The target is a tyrosine specific protein phosphatases domain-containing protein from Mollicutes.

Target sequence: MPCEKIIDNIYLGDQFSKKLVNPKKELKISNIFYNILANSDQPILYKTKNFILTENKLAINLLDSHDYRDFSDDLFAPAIKFLLENPLNEKLYTHCQLGISRSASTIFIFLVIKNVIDNNLDFQQALKKYVTEIYPFMKVNLGVYTYLKNNYPFNNLKQLAKKDWKDLK

Starting binder: NIDSYDDDELTEQAIESLIIELKDFGEDDKAEFLKKNVDEDIQKEALKEAKKKLRKQGYEDVSFEKLLDVYINVLYSKMLKLYREEQ

In silico complex, binder last:
């Protein structure tokens, strides 16, 4: 069951391994987490069609789609912002259901933006380095793979993540 | 390949996934409702519906993760509808 410490108290795994980390903050990358949160009584700080932010949780309305057009920089930007803003001493757990595609892709993007994965590498080299040295559980479908390839090294996404929460789409 | 996965494994993971997340968001009453009122017949109907949705979109060869994702969503929708009708 995937559950890995990545950098700076940021963790990545499946939804079942969260209890092993006991995180203060959760980054939840699936439309089902968005839908459950949207129908709950939790206090909401910001809500768009793409995300819901609470005090300690961010849910991203992201389908596990085979169509690359279902992924966008606007969809990932709040997730990257949440990761970049996390205090170094606070545990943050990033997950989807199985921790292999949506959440793994989000952390790949984050590490490239942080230049933890050298963003002068080409896409294939960067992805190979991630899977071999950092997170071997990654298994992406063609849709998210195509999005990653087309948008690498994520310069536009990095700029979008600098926006205030109220200005994210 | 969509029919090759173990229905009991899919269902066990889908139910556990929903219970964990409902409790995580403080929706313990809905988690208990799911356990008591979403019986085997509803589970089978939801899985059949999930497969039908994927076939209608042209997805006959899907991963376990993709099928699980769609199944969880259908199952949640059915649970939520029943929950609201009982209130």
């Amino acid at each position: 069951m995937p559950c890995e410490k990545i950098i700076d108290n940021i963790y990545l795994g499946d939804q079942f391994s969260k209890k092993l980390v006991n995180p203060k903050k959760e980054l939840k990358i699936s439309n089902i987490f968005y839908n459950i949160l949207a129908n709950s009584d939790q206090p909401i700080l910001y809500k768009t069609k793409n995300f819901i932010l609470t005090e300690n949780k961010l849910a991203i309305n992201l389908l596990d789609s085979h169509d690359y057009r279902d992924f966008s920089d606007d969809l990932f930007a709040p997730a990257i912002k949440f990761l970049l803003e996390n205090p170094l001493n606070e545990k943050l757990y990033t997950h989807c259901q199985l921790g292999i595609s949506r959440s793994a892709s989000t952390i790949f993007i984050f590490l490239v933006i942080k230049n933890v994965i050298d963003n002068n590498l080409d896409f294939q080299q960067a992805l190979k380095k991630y899977v071999t040295e950092i997170y071997p559980f990654m298994k992406v479908n063609l849709g998210v793979y195509t999005y990653l390839k087309n948008n690498y090294p994520f310069n536009n996404l990095k700029q979008l993540a600098k926006k205030d929460w109220k200005d994210l789409k | 390949n969509i029919d090759s996965y173990d229905d009991d494994e899919l269902t066990e993971q889908a139910i556990e996934s929903l219970i964990i997340e409902l409790k995580d968001f403080g929706e313990d009453d809905k988690a208990e409702f799911l356990k008591k009122n979403v019986d085997e017949d509803i589970q089978k109907e939801a899985l059949k519906e999930a497969k039908k949705k994927l076939r209608k979109q042209g997805y006959e060869d899907v991963s376990f993760e993709k099928l699980l994702d769609v199944y969880i969503n259908v199952l949640y929708s059915k649970m939520l509808k029943l929950y609201r009708e009982e209130q």

All structures and binding effects here are computed, and only experiments could confirm them.

What does p.Asp69Ala do to the starting binder, our reference? Binder Asp69 hydrogen-bonds to target Gln97 and forms a salt bridge with target Arg102.

Prediction: The variant is expected to be a weaker binder and is dropped. Alanine only grazes Gln97, and losing both polar links probably explains the cost.

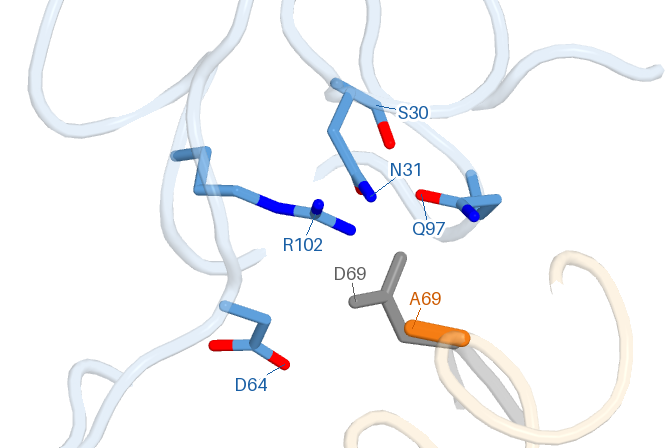
p.Asp69Ala near target Gln97 and Arg102, with the old side chain gray, the new one orange and target residues blue. In every panel, a dashed line is a polar contact in that particular model; some don't hold up in repeat predictions, and the text doesn't count them.

How about p.Glu16Gln, where the binder's glutamate rests against target Phe16?

Prediction: Expect a comparable binder, so the reference stays. Glutamine hardly reaches Phe16, suggesting that this contact and the charge matter little.

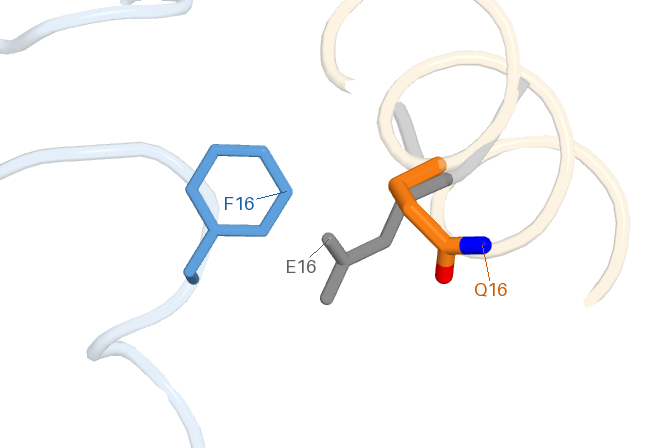
p.Glu16Gln beside target Phe16.

What follows from p.Glu65Lys, p.Leu68Val, p.Tyr76Trp and p.Arg84Gln together? Binder Glu65 and Leu68 touch target Leu98, Glu65 also reaching Ile100. Binder Tyr76 covers target Ile32, Asn35 and Ile36, while Arg84 hydrogen-bonds to target Asn39.

Prediction: A much weaker binder is expected, and the reference stands. Tryptophan hydrogen-bonds to Asn35, but lysine loses Ile100, valine loses Leu98 and glutamine scarcely meets Asn39. These losses may add up.

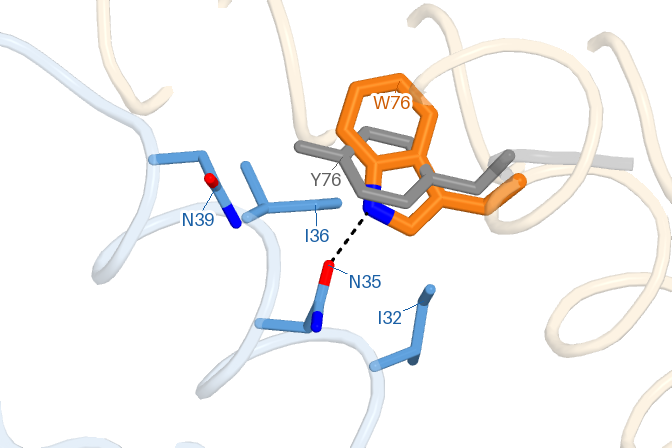
p.Tyr76Trp with target Ile32, Asn35, Ile36 and Asn39.

What happens with p.Phe25Leu? The binder's ring lies against target Lys28, Ile36, Leu37 and Lys57, and its backbone hydrogen-bonds to target Gln42.

Prediction: This variant is expected to be a stronger binder and becomes the reference. Leucine keeps the backbone bond and nestles against Leu37, Gln42 and Lys57. Binder Asp24 switches its salt bridge from Lys28 to Lys57, and binder Asp69 gains a hydrogen bond to target Ser30. The smaller hydrophobic side chain may let the helices settle better.

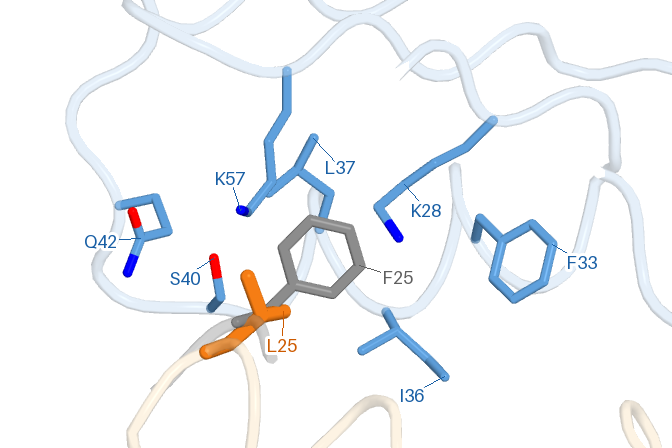
p.Phe25Leu among target Lys28, Ile36, Leu37, Gln42 and Lys57.

How do p.Glu21Asp, p.Lys30Tyr, p.Asp69Ser and p.Arg84His fare? Binder Glu21 pairs with target Lys28 and touches Phe33 and Ile36. Binder Lys30 and Arg84 hydrogen-bond to target Asn39, and Asp69 holds target Ser30 and Arg102.

Prediction: The combination is expected to be a far weaker binder and is discarded. No reliable bound arrangement emerges, so new contacts are unknown. Removing Asp69's charge plausibly contributes, given the alanine result.

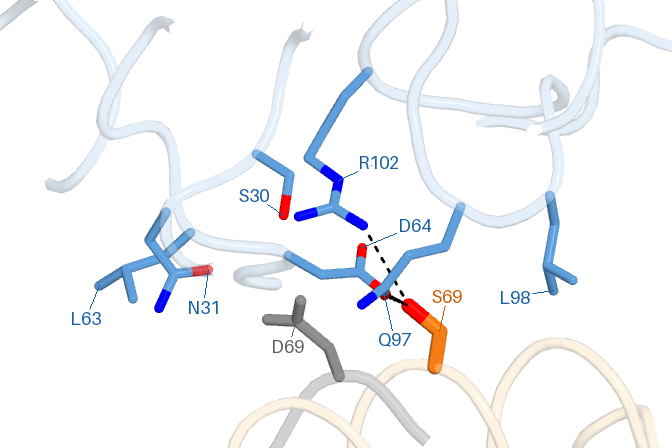
p.Asp69Ser near target Ser30, Gln97 and Arg102.

What about p.Ser17Gly, p.Leu18Val, p.Lys30Leu and p.Ile72Glu? Binder Ser17 hydrogen-bonds to target Gln15 and touches Phe16. Binder Leu18 and Ile72 meet target Ile32, Ile72 also touching Gln97, and Lys30 bonds to target Asn39's backbone.

Prediction: We expect a weaker binder and keep the reference. Glutamate hydrogen-bonds to Gln97, but glycine retains only its backbone bond, valine skims Ile32 and leucine finds no lasting partner. Thinner packing, or glycine loosening the helix, could be responsible.

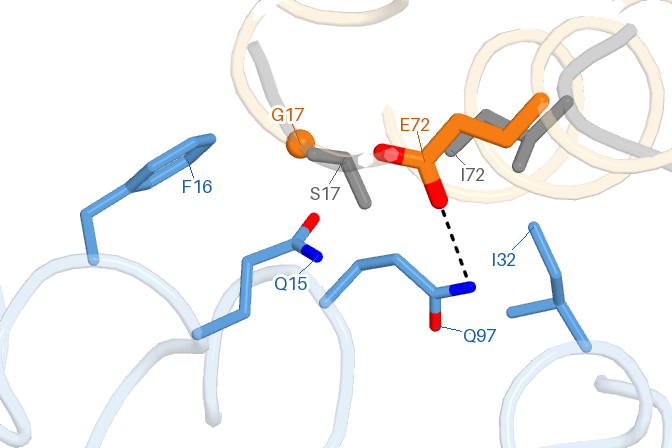
p.Ser17Gly and p.Ile72Glu with target Gln15, Phe16, Ile32 and Gln97.

Where do p.Glu16Lys, p.Ser17Asp, p.Asp24Asn and p.Val62Leu lead? Binder Glu16 and Ser17 sit at target Phe16, with Ser17 bonded to Gln15. Binder Asp24 pairs with target Lys18 and Lys57, and Val62 touches target His66.

Prediction: This set is expected to be a much weaker binder and is left behind. Lysine keeps Phe16 and aspartate bonds to Gln15, but leucine leaves His66. Asparagine hydrogen-bonds to Gln15 and Lys18 without forming salt bridges, a likely cost beside these lysines.

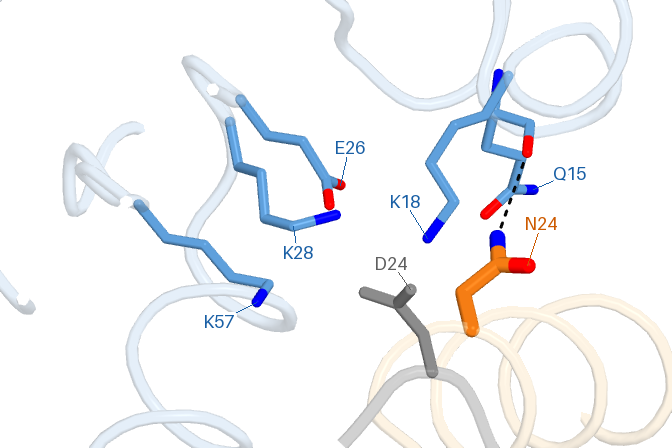
p.Asp24Asn near target Gln15, Lys18 and Lys57.

What comes of p.Val62Ile with p.Phe64Tyr? Valine, in a binder loop, touches target His66, and phenylalanine, in the following helix, meets target Leu98.

Prediction: The pair is expected to be a stronger binder, making it the new reference. Tyrosine stays on Leu98, while isoleucine only brushes His66. The contacts do not explain the gain.

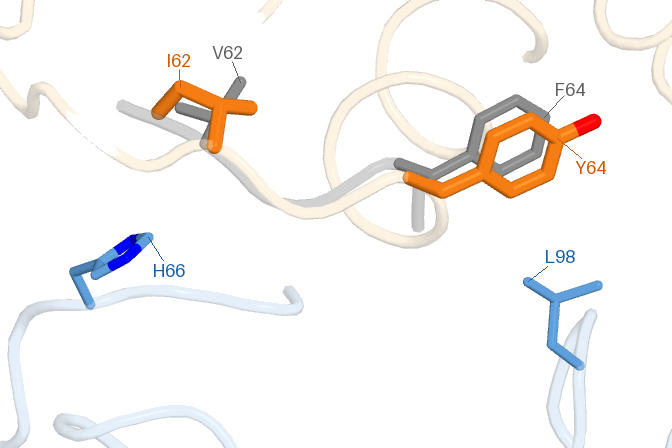
p.Val62Ile and p.Phe64Tyr with target His66 and Leu98.

How does the binder respond to p.Glu16Leu, p.Leu18Pro, p.Asp24Arg and p.Asn73Asp? Its Glu16 touches target Phe16, Leu18 grazes target Ile32 and Ile36, and Asp24 pairs with target Lys18 and Lys57. Its Asn73 meets target Ile32 and hydrogen-bonds to Asn35.

Prediction: A far weaker binder is expected, so the reference holds. The model cannot place it with confidence. Proline may disrupt the first helix, and arginine may repel the lysines.

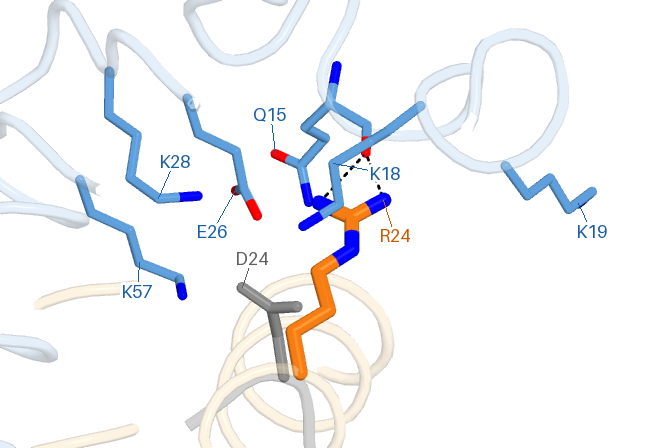
p.Asp24Arg near target Lys18, Lys28 and Lys57.

What might p.Leu18Ile, p.Glu65Arg, p.Lys66Trp and p.Leu80Met do? Binder Leu18 skims target Ile32 and Ile36, and Glu65 pairs with target Arg102 while touching Leu98 and Ile100, near Asp64. Binder Lys66 contacts target His66 and Asp64's backbone, and Leu80 touches target Asn39.

Prediction: The variant is expected to be a weaker binder and is not kept. Arginine pairs with Asp64, tryptophan spreads over Asp64 through His66, isoleucine grazes Ile36 and methionine leaves Asn39. The new contacts perhaps cannot replace the Arg102 salt bridge.

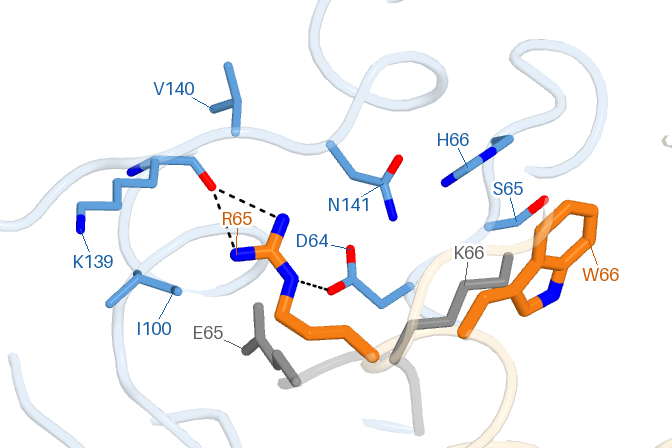
p.Glu65Arg and p.Lys66Trp with target Asp64, His66 and Ile100.

And p.Glu27Met, p.Lys66Gly, p.Ile72Glu and p.Tyr76Phe? Binder Glu27 touches target Ser40, and Lys66 contacts target Asp64 and His66. Binder Ile72 meets target Ile32 and Gln97, while Tyr76 covers target Ile32, Asn35 and Ile36.

Prediction: Here a stronger binder is expected, and all four changes enter the reference. Methionine keeps Ser40, glycine makes little contact, glutamate rests on Ile32 and phenylalanine meets Ile36 and Asn39. Removing a negative charge near target Asp41 might help, but no change is isolated, and p.Ile72Glu also appeared in a variant predicted to be weaker.

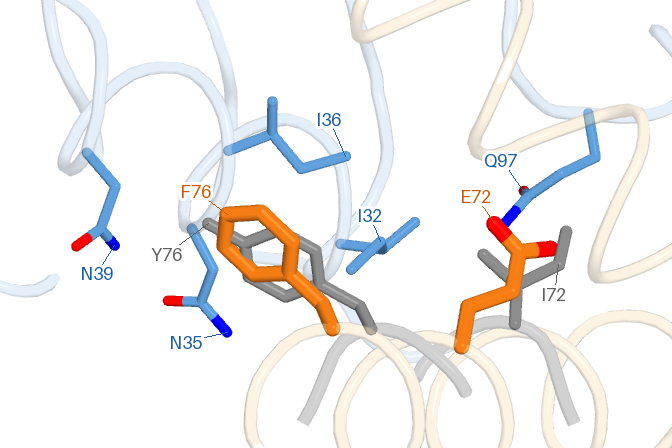
p.Ile72Glu and p.Tyr76Phe with target Ile32, Ile36 and Asn39.

What is the effect of p.Gln13Leu with p.Asn73Gln? Binder Gln13 touches target Phe16, and Asn73 hydrogen-bonds to target Asn31 and Asn35 beside Ile32.

Prediction: This is expected to be a similar binder, leaving the reference unchanged. Leucine adds contact with target Leu98, while glutamine keeps Ile32 and Asn35 but loses the Asn31 bond. These shifts may be minor or may cancel.

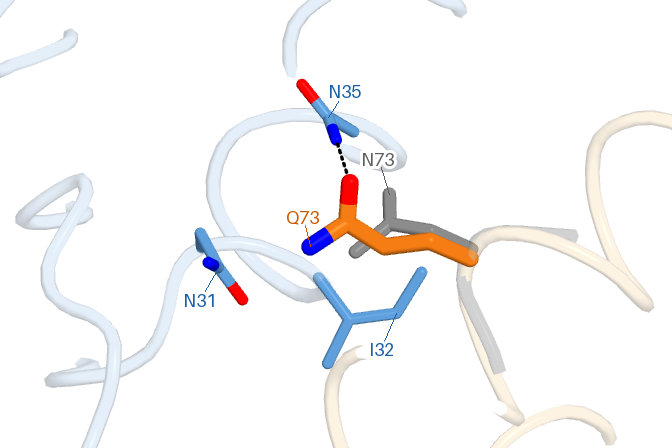
p.Asn73Gln with target Asn31, Ile32 and Asn35.

What does p.Asn73Gln do alone, starting from those same contacts with target Asn31, Ile32 and Asn35?

Prediction: An equivalent binder is expected, and asparagine stays. Glutamine bonds to Asn35 and leans on Asn31 and Ile32, so either amide seems to serve.

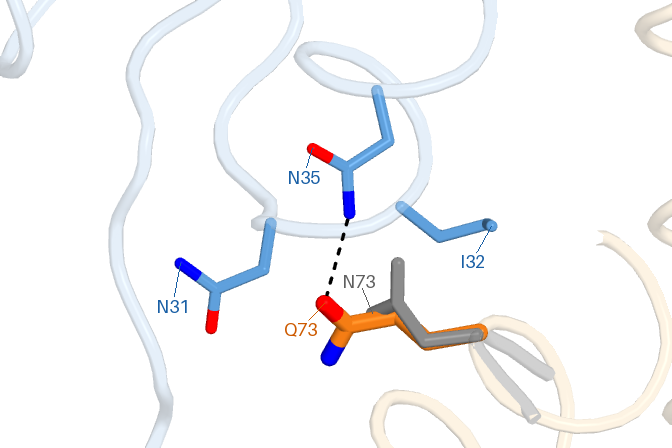
p.Asn73Gln alone, beside target Asn31, Ile32 and Asn35.

How about p.Glu65Asp with p.Asp69Ala? Both original binder residues pair with target Arg102. Glu65 also bonds to the backbone of target Gln97 and Leu98, while Asp69 bonds to target Ser30 and Gln97 and touches Leu63.

Prediction: The pair is expected to be a much weaker binder and is set aside. Aspartate at 65 preserves the salt bridge and backbone bonds, but alanine merely rests on Gln97. Losing Asp69 is the likelier cause, though the shorter acid may contribute.

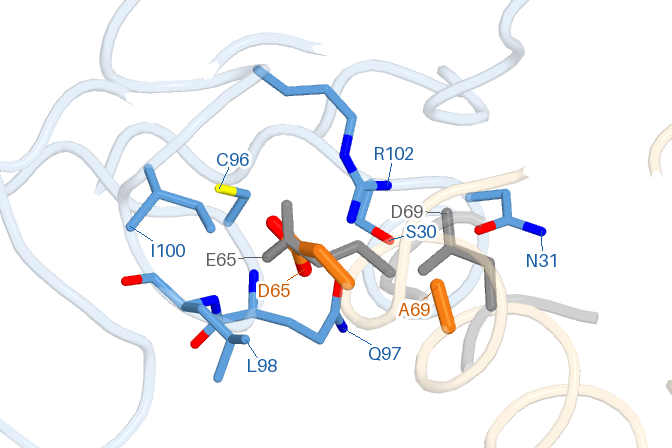
p.Glu65Asp and p.Asp69Ala near target Ser30, Gln97, Leu98 and Arg102.

What results from p.Glu21Ala, p.Tyr59His, p.Tyr64Ile and p.Asn73Leu? Binder Glu21 pairs with target Lys28 and touches Phe33 and Ile36. Binder Tyr59 meets target Leu63 and His66 and bonds to Asp70. Binder Tyr64 rests on target Leu98, and Asn73 bonds to target Asn31 and Asn35.

Prediction: We expect a weaker binder, and the reference remains. Alanine keeps only Phe33, histidine and isoleucine hardly reach their neighbors, and leucine touches Ile32 and Asn35 without hydrogen bonds. The cost is probably shared.

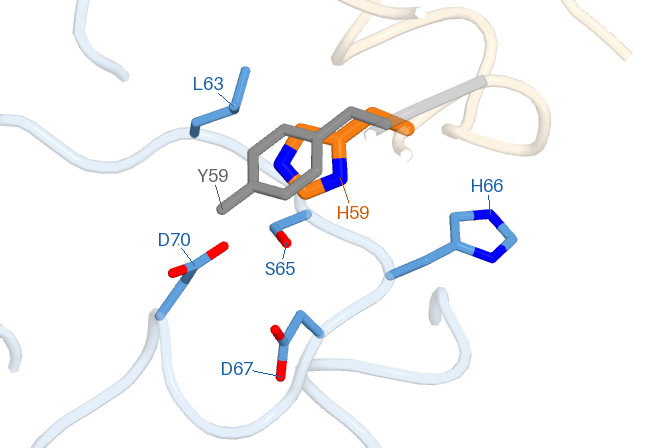
p.Tyr59His near target Leu63, His66 and Asp70.

The best design overall carries p.Phe25Leu, p.Glu27Met, p.Val62Ile, p.Phe64Tyr, p.Lys66Gly, p.Ile72Glu and p.Tyr76Phe. It is expected to be a much stronger binder than the starting design, with a confidently modelled interface.

Final binder: NIDSYDDDELTEQAIESLIIELKDLGMDDKAEFLKKNVDEDIQKEALKEAKKKLRKQGYEDISYEGLLDVYENVLFSKMLKLYREEQ

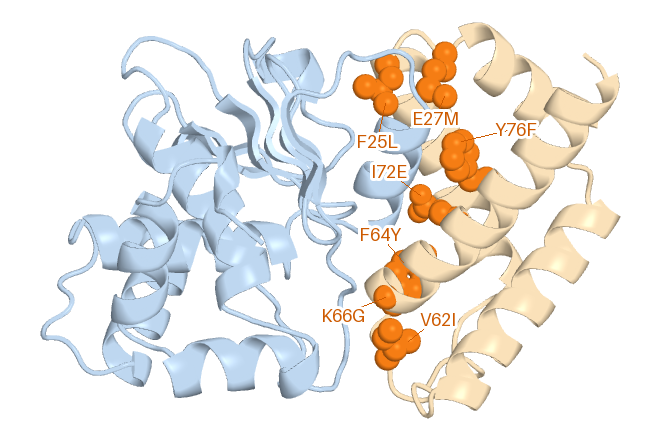
The final complex, with the target pale blue, the binder pale orange and the changed side chains as orange spheres.

For this target, the predictions favor acidic binder residues facing its positive charges: Asp69 and Glu65 at target Arg102, and Glu21 and Asp24 at target Lys28, with Asp24 also reaching Lys18. They prefer leucine to phenylalanine at binder position 25, against target Ile36 and Leu37. Single changes support Asp69 and Leu25, while the other preferences are inferred from combinations.

The favored design also places binder aromatics at 59, 64 and 76, against target His66, Leu98 and Ile36 respectively. Binder Ser17 hydrogen-bonds to target Gln15, and either amide at binder position 73 suits target Asn35. The predictions argue against neutralizing or reversing the four key acids, shrinking the tyrosines, or putting proline or glycine in the first helix.